Q: The target is a PIN family protein from Pseudomonadota, the toxin component of a toxin-antitoxin system, possibly just one domain of it.

Target sequence: MRLVLDTNTVISGLLWGGPSGQLIDAAETQGIELACSTALLAELEGVLSRPKFARQLVRRGLRAADLFDGYAALAVHVIPAETQRVCRDPDDDHVLACALAARADAVVSGDDDLLTLGSHQGIPILTAAQALKKLRSGA

Starting minibinder sequence: ERRRFDELEAQYKVMLRIYIRMRKRLRRLFRQQDGGGEESGESYKRLLRLFKRLEKRLREFVRRFEEAAR

Computed backbone of the complex, before any changes:
């Protein structure tokens, strides 16, 4: 099973765990594959570098570069074709383009715009909790 | 056509940058592990597994890059 996680889902899993963190743990044990692209990695690096997150990371004894490098090393890197304009936020279109290029089984997001879309070209869009349930149920 | 080659090259450069940083981190943790820390040993083993995955992907990218250049 191959998933594409949007940037907020990756950050949630790296910093706070929960269902997003369990998906990332499953990828470390080779139960699933996570896919990313240069655009998604650039977004992740940018958000992790923001002063608000930098202060939280220092308080926890974490470094943004270590989290970024760990995730980038874990995920499979794909090169999307041209991005179709589907969402109001161009960053959301990057997630969909990555999922198509990866031939992902799902996009994982908590973003209402993506979740309202429901699916994109046959690729379902799930919350982290929904994706985790599918992994554990074998559905 | 040339955009695809440029994008492959950009992805390779990103992965190489990460590879270099992880290698530096592995060397630092390895020295700390020789200092006798059990917690450092688990961190080192986890980072080494991730580093080996990245190294394998870099080899695959080099092969694909050479094919695209022909």

A: All structures and binding outcomes here are computed predictions, not measurements.

Q: What does Ile18 to Leu do in the binder's first helix?

A: It is expected to hurt. Leucine is just as large and hydrophobic, but branches farther from the backbone. Neither version has a reliable placement on the target, so contacts cannot explain the loss.

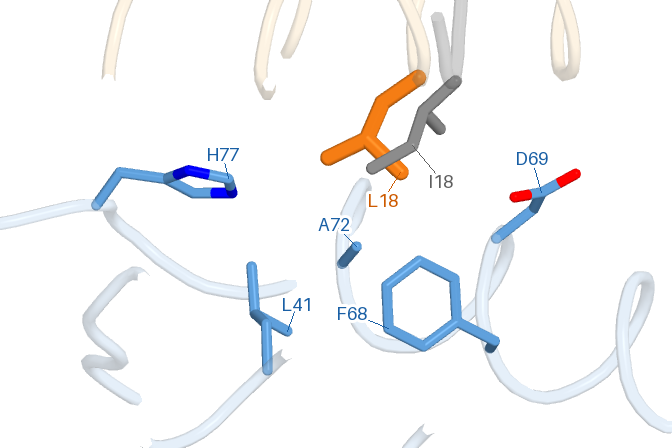
Ile18 to Leu near the target's Leu41, Phe68, Asp69, Ala72 and His77, with the old side chain gray, the new one orange and target residues blue. In every panel, a dashed line is a polar contact in that particular model; a bond that most other predictions lack is treated as absent in the text.

Q: And Leu54 to Glu, in the second helix?

A: The predicted effect is negative. A charge replaces a hydrophobic side chain, which could be costly if the position needs burying, but neither version docks convincingly.

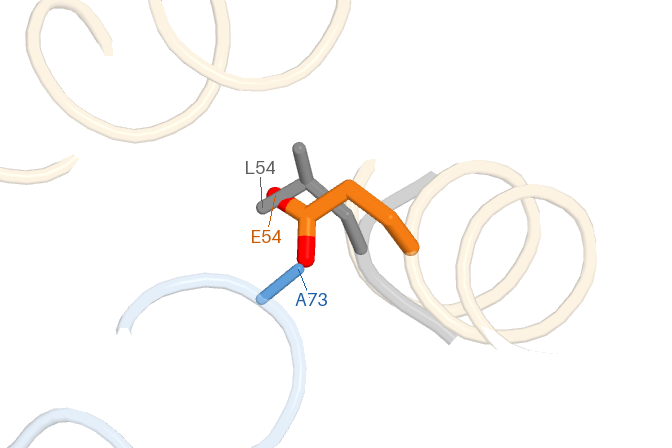
Leu54 to Glu beside the target's Ala73.

Q: How does Met15 to Leu fare in the first helix?

A: Predicted binding is essentially unchanged. Both side chains are nonpolar and similar in size, and the binder's placement stays uncertain.

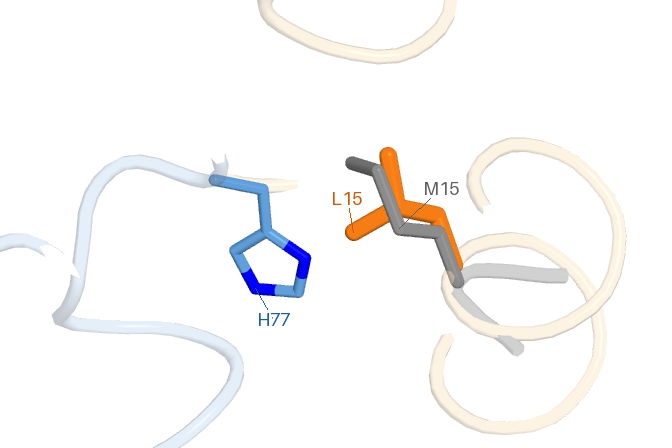
Met15 to Leu beside the target's His77.

Q: What about its neighbor, Val14 to Ser?

A: The modelled interaction gets weaker. Serine is smaller and polar, so it may remove useful hydrophobic surface, though there are no trustworthy contacts to confirm that.

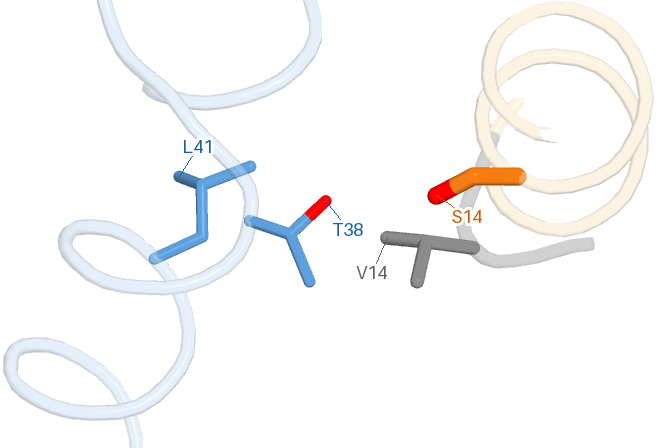
Val14 to Ser near the target's Thr38 and Leu41.

Q: One turn earlier, what does Gln11 to Ile do?

A: It makes little predicted difference. Trading a polar amide for a branched hydrophobic group leaves the binder without a settled position.

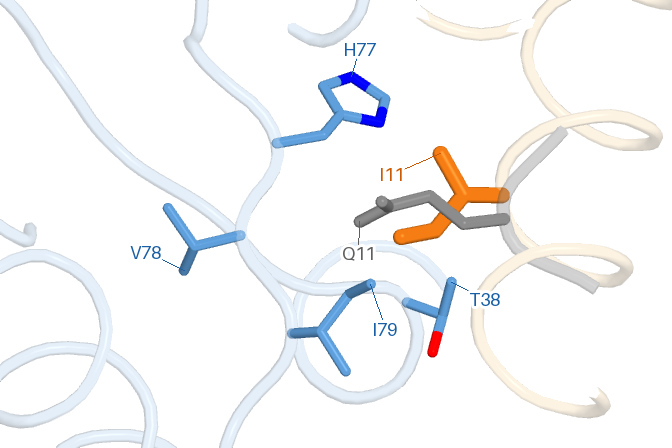
Gln11 to Ile near the target's Thr38, His77, Val78 and Ile79.

Q: And Leu50 to Ile, in the second helix?

A: This mutation is predicted to diminish binding. Isoleucine branches right beside the backbone and generally suits helices less well than leucine. That may matter, but both complexes are too uncertain to tell.

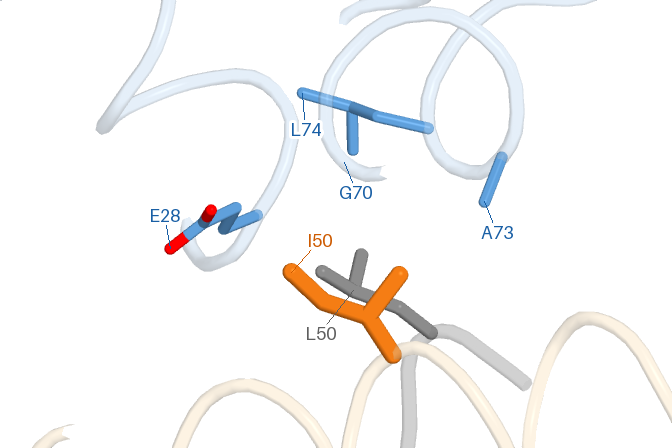
Leu50 to Ile near the target's Glu28, Gly70, Ala73 and Leu74.

Q: What if Leu8 to Phe, Arg21 to His and Met22 to Tyr come together?

A: Predicted binding is reduced. The first helix gains three rings and loses a positive charge, still without docking reliably. No single mutation can be blamed.

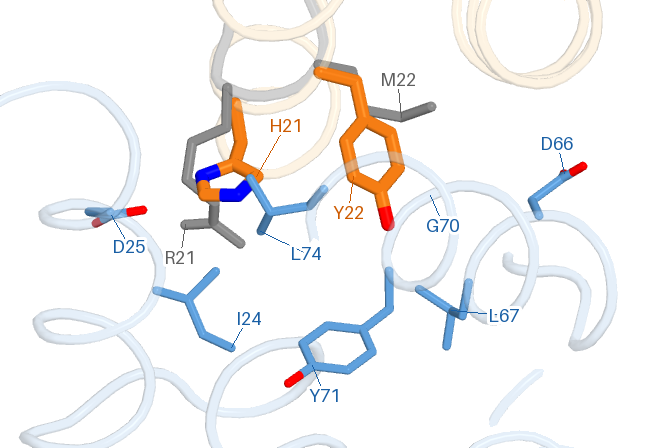
Met22 to Tyr and Arg21 to His, with the old binder laid onto the new pose, near target residues including Asp66, Gly70, Tyr71 and Leu74.

Q: What does Arg46 to Gly do in the second helix?

A: It is expected to hurt. Glycine removes a charged side chain and tends to loosen helices. Either could contribute, as neither model gives dependable contacts. The parent sequence is still the starting one.

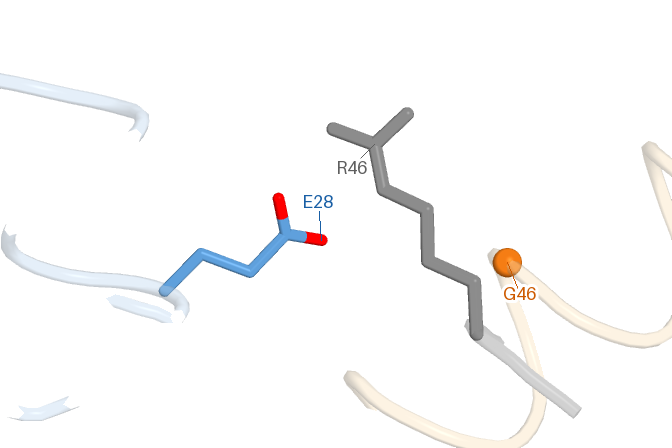
Arg46 to Gly beside the target's Glu28.

Q: And Arg57 to Gln, in the same helix?

A: The modelled interaction gets much stronger. With arginine the binder has no clear placement; with glutamine it docks, and Gln57 hydrogen-bonds to the backbone of the target's Ala75 and His77. A neutral amide can both donate and accept hydrogen bonds, which plausibly suits this exposed loop backbone better than a long, charged donor. This variant becomes the parent sequence.

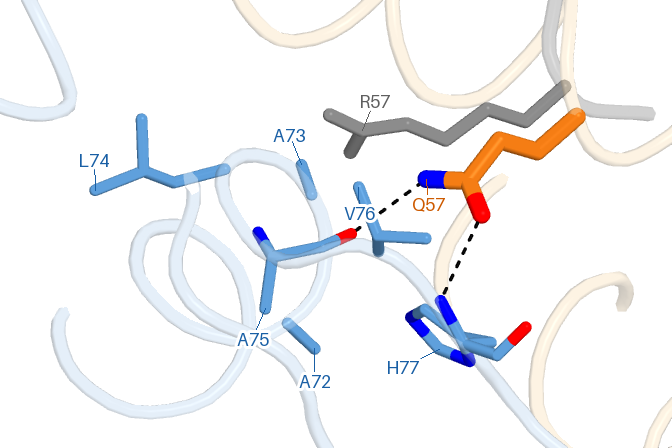
Arg57 to Gln beside the target's stretch from Ala72 to His77.

Q: From there, how does Ile18 to Val fare?

A: Predicted binding is improved. Isoleucine rests against the target's Phe68 and Asp69, while valine keeps both and adds Ala72. The binder's Arg21 also comes to lie against Asp69. A smaller side chain probably lets the helix sit closer, consistent with leucine's earlier poor showing. Val18 is kept.

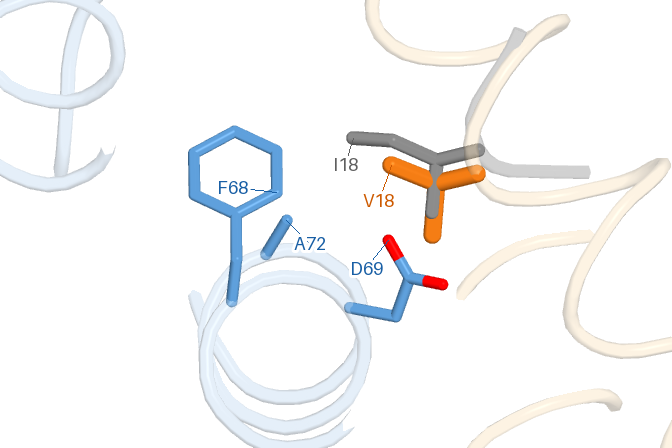
Ile18 to Val against the target's Phe68, Asp69 and Ala72.

Q: What about Met22 to Phe, one turn along?

A: The predicted effect is strongly negative. Both side chains touch the target's Asp69 and Ala73, so the contacts alone do not explain it. A rigid ring may fit against this helix less well than flexible methionine; the variant containing tyrosine here also fared poorly. Met22 stays.

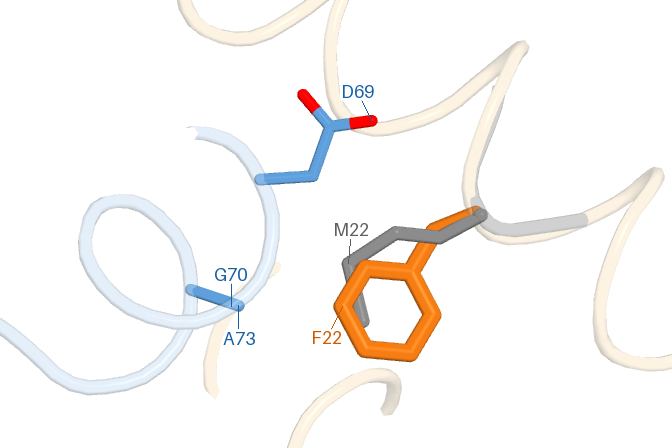
Met22 to Phe near the target's Asp69, Gly70 and Ala73.

Q: What happens with Arg3 to Leu, Leu50 to Tyr and Leu54 to Asp together?

A: Predicted binding is sharply reduced. In the parent sequence, Arg3 hydrogen-bonds to the backbone of the target's Ala81, Leu50 leans on Leu74, and Leu54 covers Ala73. The variant no longer docks reliably. A larger ring and a charge may both disrupt this small hydrophobic patch, though the mutations cannot be separated. None is kept.

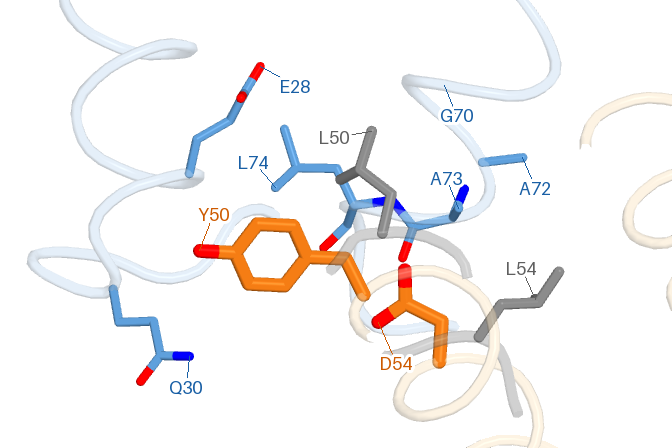
Leu50 to Tyr and Leu54 to Asp, with the variant laid onto the earlier design's pose, near target residues including Glu28, Ala73 and Leu74.

Q: And Gln11 to Thr?

A: It is predicted to boost binding. Glutamine lies against the target's His77 and Ile79, whereas threonine only grazes those two and Thr38. Meanwhile, the binder's Phe61 gains contact with His77. The shorter side chain may make room for its neighbors. The larger isoleucine brought no gain, although that was in a binder with no settled position. Thr11 joins the parent sequence.

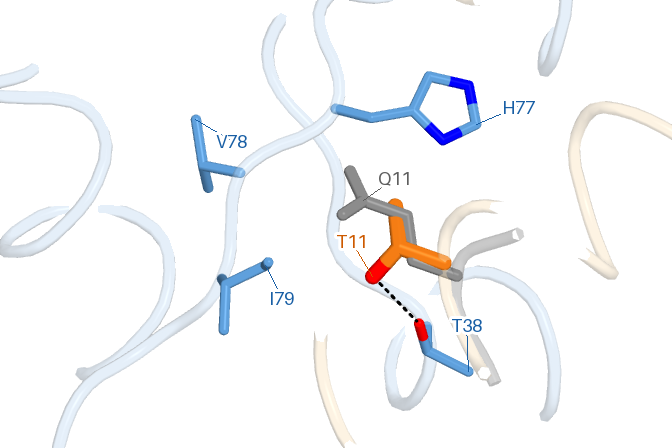
Gln11 to Thr near the target's Thr38, His77, Val78 and Ile79.

Q: How do Arg3 to Tyr, Glu7 to Gln and Phe65 to Ile fare together?

A: The combination is expected to help. Arg3 has no lasting contact in the current parent sequence, but Tyr3 hydrogen-bonds to the backbone of the target's Pro80 and lies against Ala81 and Glu82. Position 7 touches Ile79 before and after losing its charge, and position 65 makes no consistent contact either way. Tyrosine's broad ring and polar tip seem suited to this loop, but no variant isolates its contribution. All three carry forward.

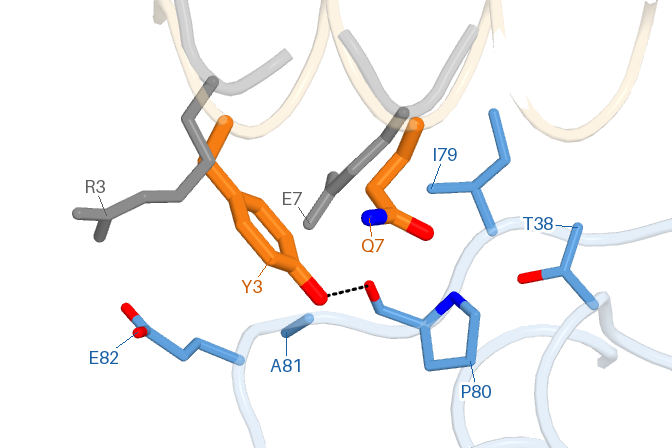
Arg3 to Tyr and Glu7 to Gln near the target's Thr38 and Ile79 to Glu82.

Q: What does Ile20 to Ala do in the first helix?

A: Predicted binding is about the same. Neither side chain consistently reaches the target, which probably explains the tolerance. Ile20 is retained.

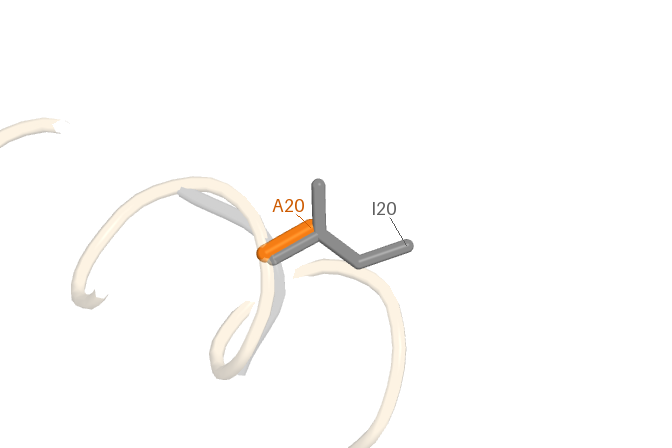
Ile20 to Ala, with no target residue close enough to draw.

Q: And Arg28 to Glu, farther along that helix?

A: The predicted effect is neutral. The binder's Arg28 sits near the like-charged target Arg63, and glutamate turns that into a salt bridge. The binder's Arg53 also gains a hydrogen bond to the backbone of the target's Glu28. However, the binder's Arg25 loses its packing against the target's Asp66 and moves near Arg63. The gains and losses may cancel, and the mutation is not kept.

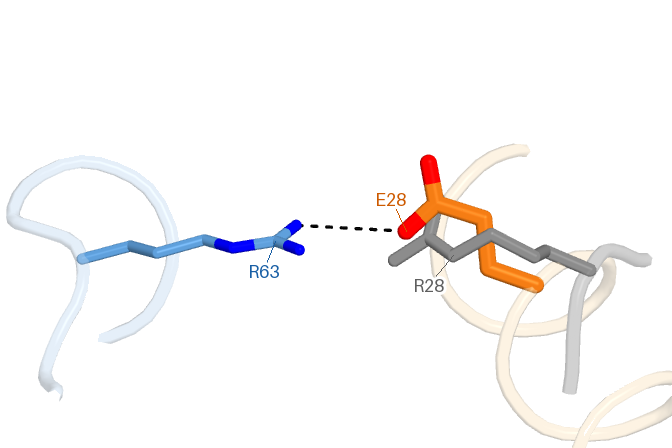
The binder's Arg28 to Glu beside the target's Arg63.

Q: What about Lys24 to Gly?

A: The modelled interaction hardly changes. Neither residue holds a contact with the target, and any loosening of the helix does not show in the outcome. Lys24 stays.

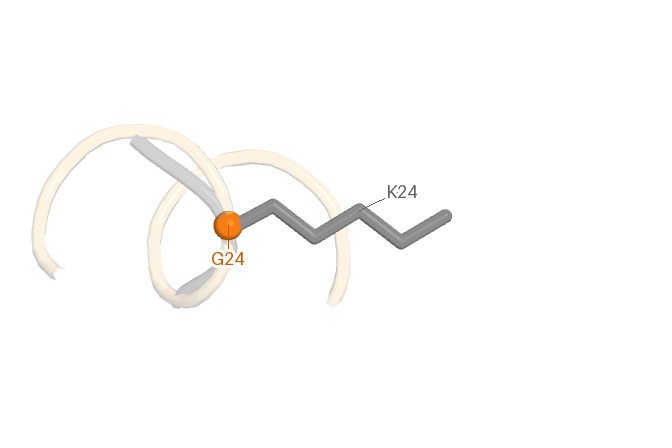
Lys24 to Gly, with no target residue close enough to draw.

Q: Which design is best overall?

A: It combines Arg57 to Gln, Ile18 to Val, Gln11 to Thr, Arg3 to Tyr, Glu7 to Gln and Phe65 to Ile. Its predicted binding is far better than the starting design's, and its interface is modelled with confidence.

Final sequence: ERYRFDQLEATYKVMLRVYIRMRKRLRRLFRQQDGGGEESGESYKRLLRLFKRLEKQLREFVRRIEEAAR

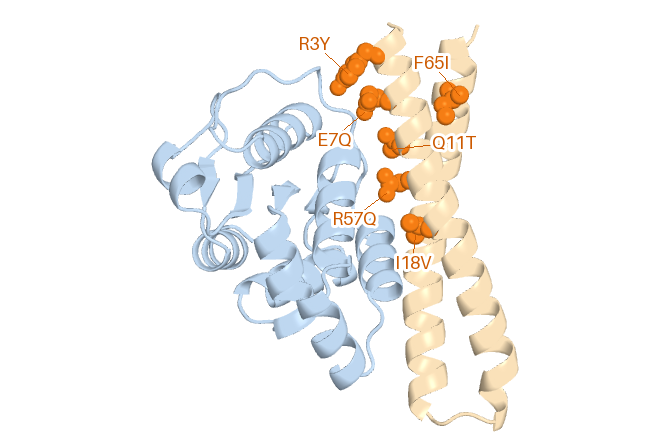
The whole final complex, with the target pale blue, the binder pale orange and side chains that differ from the start as orange spheres.

Q: What does this target want from a binder?

A: The predictions favor hydrogen bonds to its exposed loop backbone. The clearest case is the binder's Gln57, a neutral amide meeting Ala75 and His77. Tyr3 and Arg4 reach the backbone of the target's Pro80 and Ile79, and Arg53 reaches that of Ala27 and Leu74.

They also favor closely fitted packing. On the binder, that means small side chains at Val18 and Thr11, flexible Met22 over the target's Asp69 and Ala73, and leucines at 50 and 54 against Leu74 and Ala73. The binder's Gln7, Leu8, Met15 and Phe61 help cover the target's His77 and Ile79.

Around this patch, the binder's Arg17, Arg21, Arg25 and Arg46 form modelled salt bridges with the target's Glu45, Asp69, Asp66 and Glu28, respectively, although only Arg46 is varied alone.

The predictions disfavor arginine at binder position 57, leucine at 18, phenylalanine at 22 and tentatively, since the evidence comes from undocked or combined variants, acidic residues at 54, serine at 14, glycine at 46 and replacing Leu50. The mutations at 20, 24 and 28 offer no predicted gain, even when one adds a salt bridge.